Reshaping a nanobody against a restriction endonuclease S subunit

The starting design was a 115-residue nanobody directed at restriction endonuclease subunit S from Bacteroidaceae, or possibly one domain of it. All structures and changes in binding described here came from computation, and none was measured. Residues were numbered sequentially along each chain, without an antibody numbering scheme.

Target sequence: MGKPNVRIAECLECTSSTLQESEVSEVGTYPVYGANGIVGYLDSYNTSDEAIIYIVKDGSGVGSVAYVKGRCSATGTLNILTAQKDYSLQFLYYLLKVFNYDPYKTGMAIPHIYFKDYGKTKIFCPSYNVQLLYARMLVAIDTKLLTEEKYLYRLNCQKQYLLRQMFI

Starting nanobody: QVQLVESGGGLVQAGGSLRLSCAASGFTISIVNIAWYRQAPGKEREWVAAIIAKTGKLKYADSVKGRFTISRDNAKNTVYLQMNSLKPEDTAVYYCYVSSKIEYWGQGTQVTVSA

Predicted structure:
Amino acid sequence: MGKPNVRIAECLECTSSTLQESEVSEVGTYPVYGANGIVGYLDSYNTSDEAIIYIVKDGSGVGSVAYVKGRCSATGTLNILTAQKDYSLQFLYYLLKVFNYDPYKTGMAIPHIYFKDYGKTKIFCPSYNVQLLYARMLVAIDTKLLTEEKYLYRLNCQKQYLLRQMFI
Amino acid sequence: QVQLVESGGGLVQAGGSLRLSCAASGFTISIVNIAWYRQAPGKEREWVAAIIAKTGKLKYADSVKGRFTISRDNAKNTVYLQMNSLKPEDTAVYYCYVSSKIEYWGQGTQVTVSA
């Protein structure tokens, strides 16, 4: 791991949303993300790229990061992050997953973080090609993990079905 | 194992009808929201219709209101999409969809409406 060489704000652009959960529908073409994942749907979207990172900026889940492909919306509890030129969004997602947000948390009862604060922190970004190599490797591992989680879920459902057939 | 299997697609003349089925296994359809989405060539997948489990409400996209009817048969664990007065713009692959802890998509069934 090399020495920090670039500020987060030089790698990522941050935008915010005013969308509230009360404006979200039970149905629609595009998912809407809030602090706890999909909170509903709309037929419109407020993201401009094919993929984004979102980060929870307030509440008990502050600092939680997700990578989302496809058009979607984010509620006002999230910062929307997109990559600057010559940076891999997917690489930066994995970096942000292990980033320590604790020094940037403010607020006594409800913690908050602000991009203007954590964006000043220097991180290590290797060359673009190395970023792509690391991202590809980590995506392959995550893909395998997701496949195994789906299989485990299916096995649990099968077990519950058999238990019901045997005892009810 | 959670599975969604669509059937009932095909080729039909404009003005015709088709009934799509989505057979569900590994969960009970009456306790989850189930939706139909469709994807036309070169376009993004779009929502078509849904059954809201908690209220029983049936919801439709504006483009299909009055022409399509979503229903379910809890005994067969199957959801249906009755498509009437079909138009060429309804040509798409139709997908059954459930979201609970994980999103589940069926494999899709092709509907082609000729002029």

The nanobody sat with much of its framework against the target. Its Y37 hydrogen-bonded to the backbone of target G28, its W47 lay on target V27 and G28, and its E44 bonded to target Y30 and formed a salt bridge with R71. From CDR2, I52 and K59 met target E26. From CDR3, Y97 engaged target Y41, while I102 joined the nanobody's N-terminus against a target helix bearing K150, Y153 and R154. This design was the first reference, the best so far on which mutations were made and judged.

1. We begin in CDR1 with G26P, at a glycine that only grazed target C157. The mutation was predicted to be tolerated, with essentially no change in binding, and the reference stayed. Proline rested against target Y153 and C157, so there was apparently room for a ring, but the added contact brought no evident benefit.

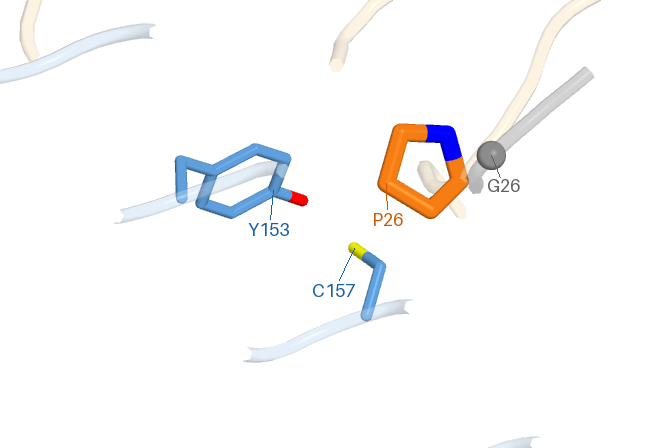
G26P beside target Y153 and C157, with the old side chain in gray, the new one in orange and target residues in blue. Each close-up shows one of several predicted models, with close polar atoms joined by dashes; only those that persist from model to model count as bonds in the text.

2. Y97T/K101L/Y104F changed CDR3. Y97 had packed against target Y41 and hydrogen-bonded to it, K101 had no consistent partner, and Y104 brushed target Y153. Predicted affinity decreased sharply, and the model could not place the nanobody reliably. Threonine lacks tyrosine's ring and reach, making position 97 a suspect, though the mutations were not separated.

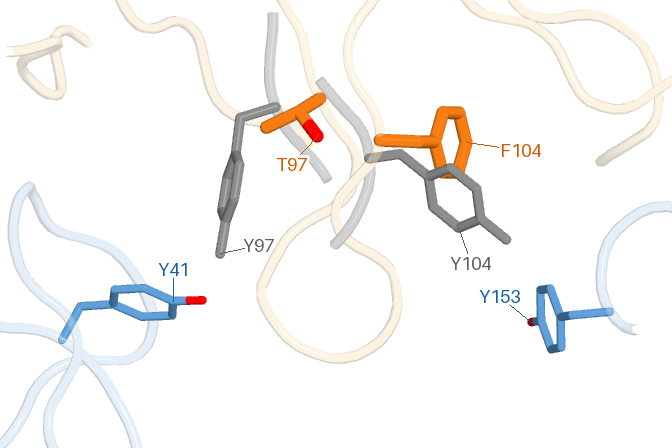
Y97T and Y104F with target Y41 and Y153.

3. I52H/I102T replaced two isoleucines, one lying against target E26 and the other against target K150. The modelled interaction got much weaker, with no trustworthy pose. Glutamate and lysine have greasy stems beneath their charged tips, and more polar replacements may have covered those stems less well.

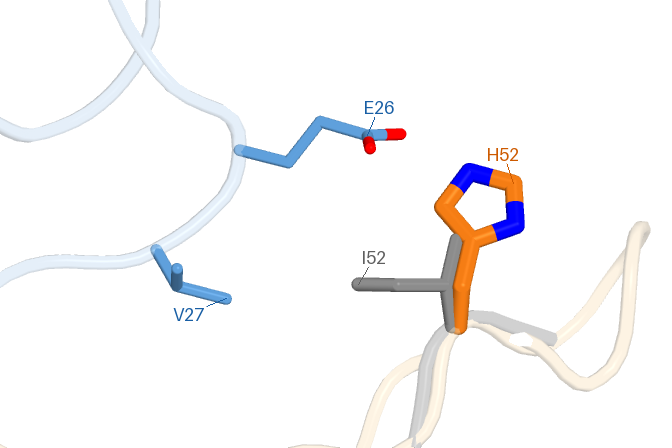
I52H near target E26 and V27, with the two designs superimposed.

4. I52N/I102V/E103Y revisited both isoleucines and added a glutamate that lightly touched target I38 and Y41. The predicted effect was strongly negative, and the binding geometry became uncertain. Shrinking the isoleucines could have cost packing, or the tyrosine could have crowded its neighbours.

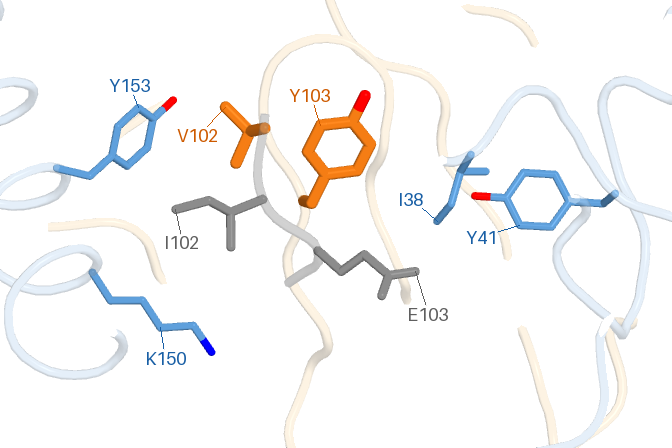
E103Y and I102V among target I38, Y41, K150 and Y153, shown in superposition.

5. K59T/Y97T/I102Y altered the salt bridge from K59 to target E26, along with the contacts of Y97 with target Y41 and I102 with target K150. Together they were predicted to be severely damaging, and no dependable pose emerged. Threonine could supply neither the charge at 59 nor the ring at 97, so this said little about tyrosine at 102.

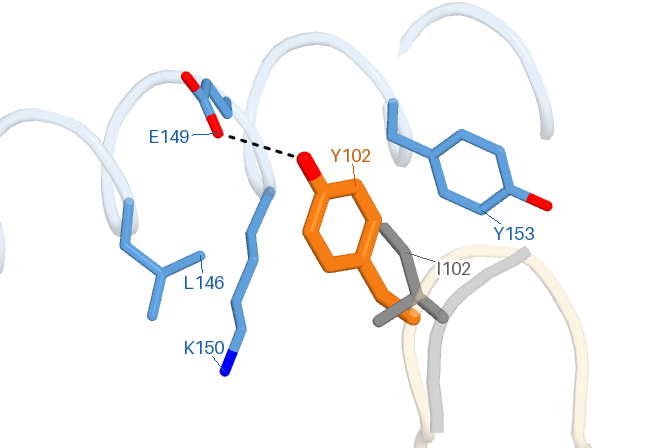
I102Y beside target L146, E149, K150 and Y153.

6. I102P changed only the isoleucine resting on target K150. It was predicted to diminish binding, and the nanobody's placement was unclear. Proline offers less reach, removes a backbone NH and restricts the chain, any of which might have disturbed CDR3.

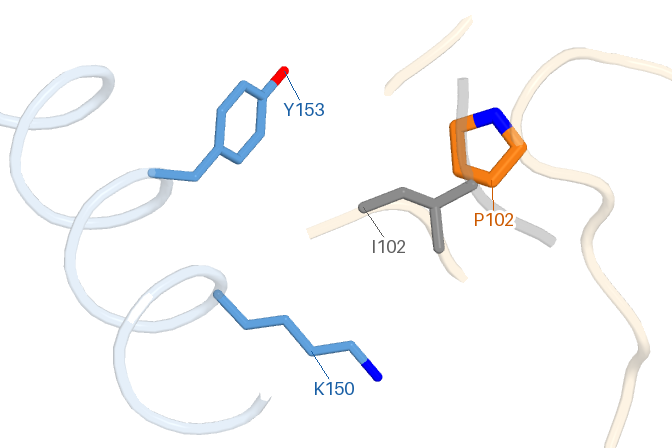
I102P near target K150 and Y153.

7. I31T/S99G/E103P involved residues with little direct contact: I31 had none that lasted, S99 skimmed target Y41, and E103 skimmed target I38 and Y41. Predicted affinity decreased steeply, leaving no credible pose. Such faint contacts did not explain the loss. Glycine and proline both alter backbone preferences, so the shape of CDR3 may have changed.

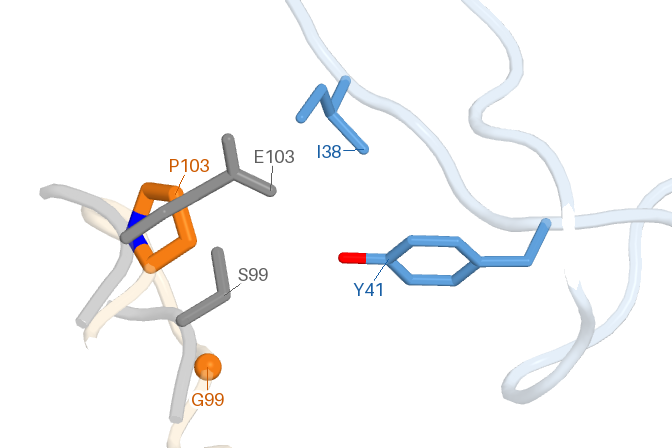
E103P and S99G near target I38 and Y41, with the designs overlaid.

8. V32L/S99G/K101R combined the same mutation of the serine near target Y41 with changes at two residues that had no regular target contact. The modelled interaction got stronger, and this became the reference. The nanobody shifted, bringing R101 loosely alongside target Y33, N36, G37, I38 and Y54, and G99 near target I38 and Y41. Nanobody E103 now packed on target P31, while I102 left target K150 and W47 lost a backbone hydrogen bond to target T29. L32 showed no consistent contact in this comparison. The gain may have come from reseating CDR3, but no single mutation could be credited.

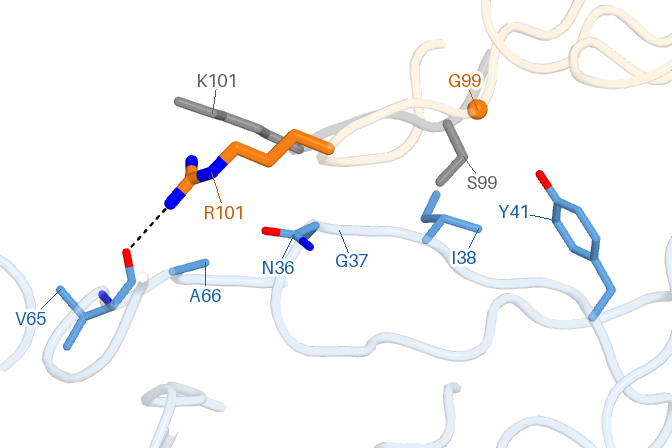
K101R and S99G with target N36, G37, I38, Y41, V65 and A66, the old binder overlaid on the new pose.

9. Y97Q was a single mutation of the tyrosine that packed and hydrogen-bonded with target Y41. The predicted effect was negative and large, and the model no longer settled on a pose. Glutamine can also form hydrogen bonds, so polarity alone seemed insufficient. The aromatic face, or the way it positioned the hydroxyl, probably mattered.

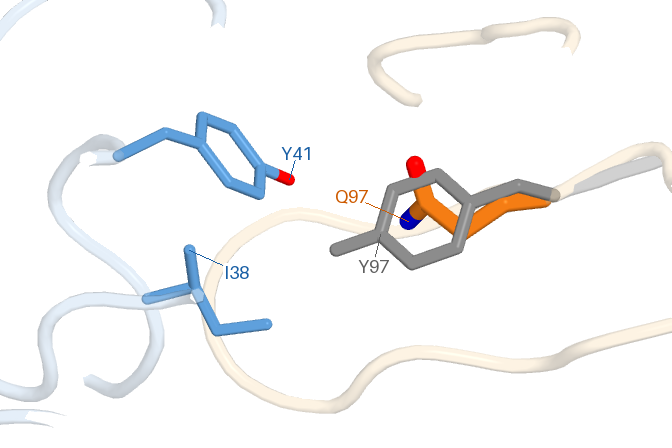
Y97Q beside target I38 and Y41, shown in superposition.

10. A50N changed a CDR2 alanine in marginal contact with target V27. The modelled interaction got far weaker, without a reliable placement. A larger, polar amide may have fitted poorly beside the valine, where it could have been shielded from water without finding a partner.

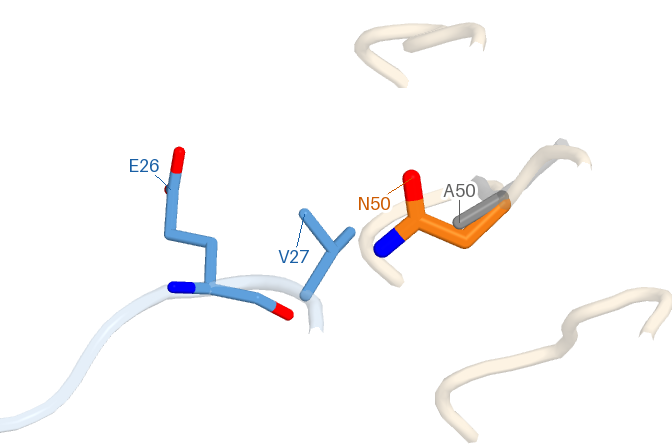
A50N near target E26 and V27, with the designs overlaid.

11. G26N returned to the CDR1 glycine, whose backbone in the current reference hydrogen-bonded to target Y153. This was predicted to be advantageous, and the design became the reference. Asparagine packed against target Y153. Proline had done so too, in the starting design and without benefit, so contact alone did not explain the gain. Asparagine's ability to adopt some glycine-like backbone angles may have helped.

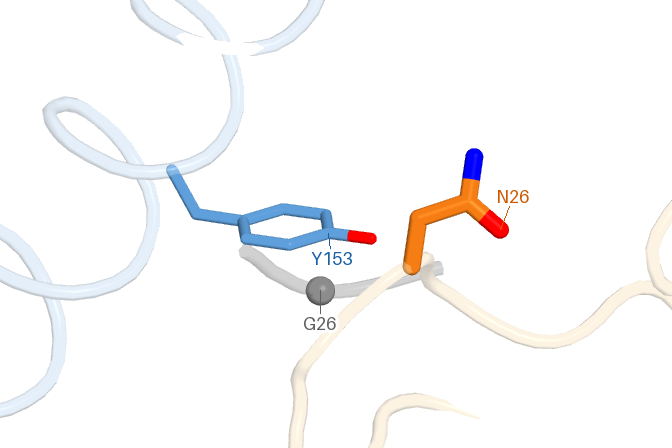
G26N against target Y153, the old binder overlaid on the new pose.

12. N26Y/T28Y/Y97I changed N26, which lay on target Y153, T28, which grazed it, and Y97, the partner of target Y41. Predicted affinity decreased. Y26 still packed on target Y153, but Y28 and I97 found no stable partners. Nanobody L32 and N33, which in the reference had engaged target Y41, lost those contacts, and L32 also left target I38. New hydrogen bonds from nanobody R45 and R101 to the backbones of target T29 and V65 apparently did not compensate for the loosening around target Y41.

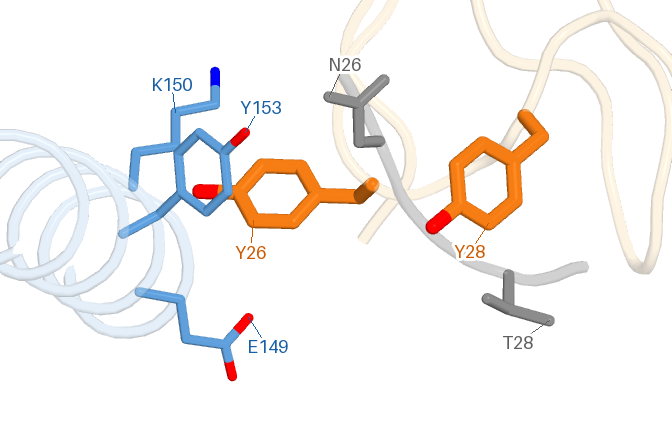
N26Y and T28Y near target E149, K150 and Y153, the old binder overlaid on the new pose.

13. N33Q/Y97L replaced two residues that each packed against target Y41 and hydrogen-bonded to it. The pair was predicted to be damaging. Q33 preserved both interactions, whereas L97 scarcely reached target Y41 and L32 lost its packing there. Nanobody Y37 and R45 gained contacts with target T29. The likelier cause was position 97, where a hydrophobic side chain alone seemed a poor substitute for tyrosine.

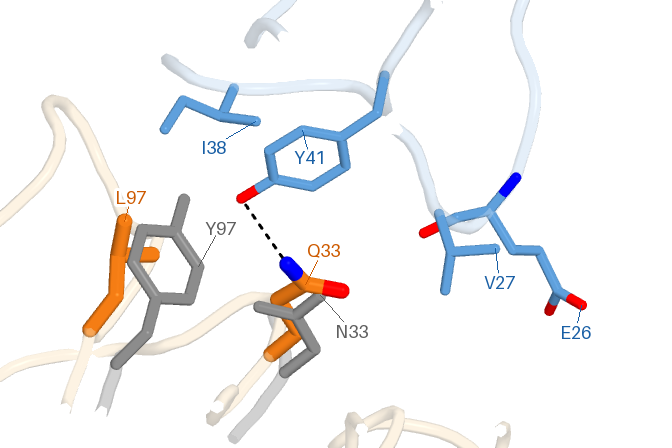
N33Q and Y97L with target E26, V27, I38 and Y41.

14. N26G/R101K/I102E restored two starting residues and introduced an acid. N26 had lain on target Y153, R101 had loosely touched the region around target G37, and I102 had brushed target Y33 and I38. The mutations were predicted to diminish binding greatly, and no convincing pose remained. They partly undid two earlier gains and put a charge near largely nonpolar side chains, and either could have contributed.

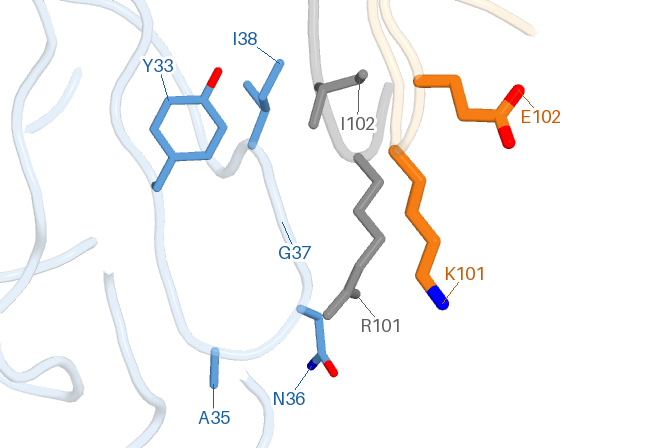
R101K and I102E near target Y33, A35, N36, G37 and I38.

15. N26R/L32E/G99S changed the asparagine on target Y153, a leucine now packed against target I38, V39 and Y41, and the glycine lightly touching target I38 and Y41. The modelled interaction got much weaker and its geometry was unresolved. Burying glutamate against that hydrophobic patch would be costly, which was a plausible cause, though not an isolated one.

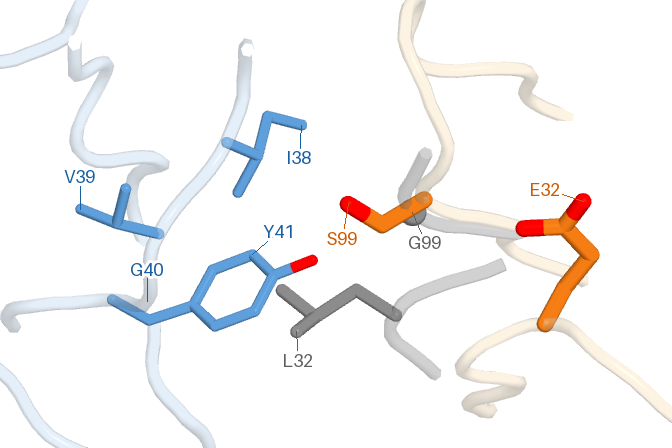
L32E and G99S beside target I38, V39, G40 and Y41, shown in superposition.

16. I52R/R101H replaced the isoleucine on target E26 and the arginine lying loosely near target N36, G37 and I38. The predicted effect was strongly negative. Yet R52 kept the packing and formed a salt bridge with target E26, and H101 made a backbone-to-backbone hydrogen bond with target I38. These contacts did not account for the result, a reminder that an attractive new salt bridge need not improve a design.

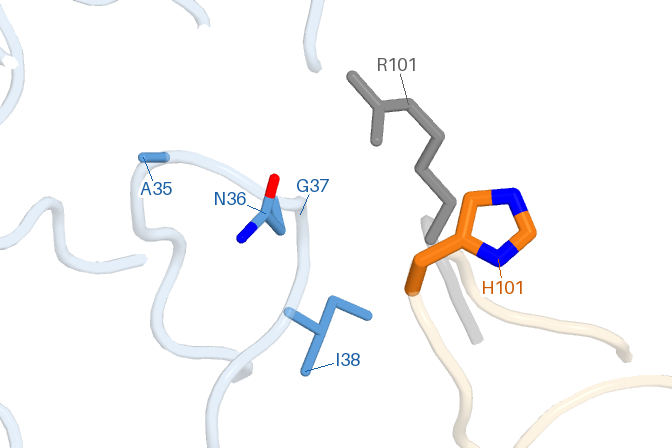
R101H beside target A35, N36, G37 and I38.

17. N33M/I102F changed the asparagine that packed and hydrogen-bonded with target Y41 and the isoleucine that grazed target Y33 and I38. The pair was predicted to boost binding and was carried forward as the reference. M33 gave up the hydrogen bond but spanned target V27 and Y41, while F102 reached target A66 and V68. Nanobody L32 stopped packing on target Y41. Both larger side chains probably covered more hydrophobic surface, although their shares of the gain remained unknown.

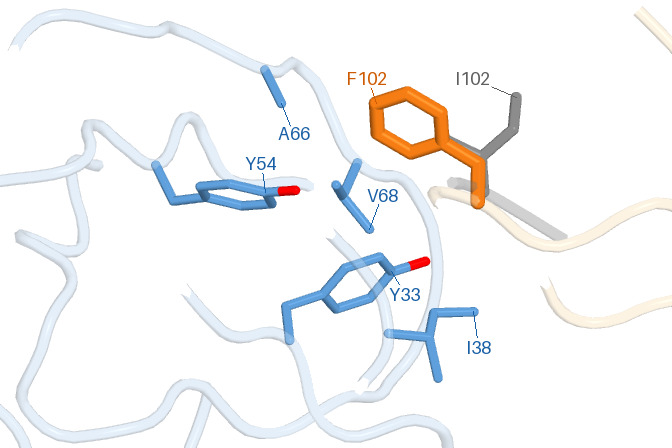
I102F among target Y33, I38, Y54, A66 and V68.

18. L32I/E103F changed the leucine on target I38 and V39 and the glutamate on target P31. Predicted affinity decreased markedly. I32 kept target I38 but traded V39 for Y41, and F103 packed on target P31 and I38. Meanwhile, nanobody S100 lost its backbone-to-backbone hydrogen bond with target I38. Altered branching or added bulk may have pushed CDR3 out of alignment, outweighing the extra packing.

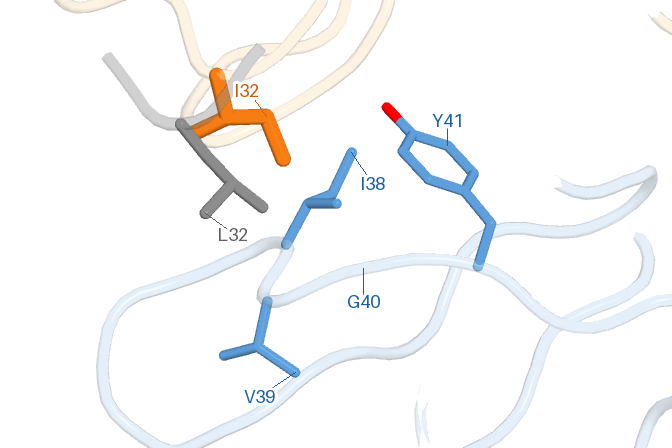
L32I beside target I38, V39, G40 and Y41.

The best design overall was design 17, carrying G26N/V32L/N33M/S99G/K101R/I102F. Its predicted binding was far stronger than that of the start, and its interface was modelled with confidence.

Final nanobody: QVQLVESGGGLVQAGGSLRLSCAASNFTISILMIAWYRQAPGKEREWVAAIIAKTGKLKYADSVKGRFTISRDNAKNTVYLQMNSLKPEDTAVYYCYVGSRFEYWGQGTQVTVSA

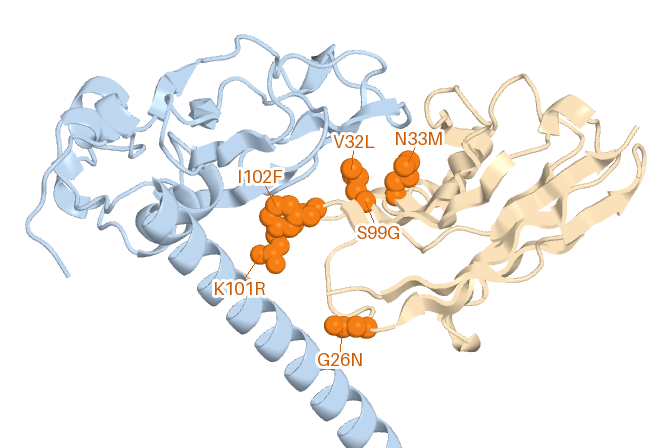
The whole final complex, with the target in pale blue, the binder in pale orange and side chains that differ from the start as orange spheres.

So what did this target want? The predictions most clearly favored tyrosine at nanobody position 97, offering a ring and a hydrogen bond to target Y41. Around it, the best design placed hydrophobic side chains on hydrophobic surface: L32 on target I38 and V39, M33 on target V27 and Y41, and F102 on target A66 and V68. In CDR3 it had glycine at 99, the backbones of S100 and R101 bonded to target I38, and E103 on target P31. Most of these choices were supported only in combination. Asparagine at 26 was favored on its own, although its contact with target Y153 was not a firm feature of the final model.

The other side of the interface kept nanobody I52 and K59 at target E26, providing packing and a positive charge. Framework Y37, W47 and E44 held the target's V27 to Y30 stretch and R71 at the end as at the start, but were never varied.

The predictions argued against replacing nanobody Y97, putting asparagine at 50 or putting proline at 102. More tentatively, they disfavored acids at 32 and 102, polar or charged residues at 52, and aromatics or proline at 103. Overall, they favored covering the target's nonpolar patches while preserving the contact with target Y41 and the backbone pairing with target I38.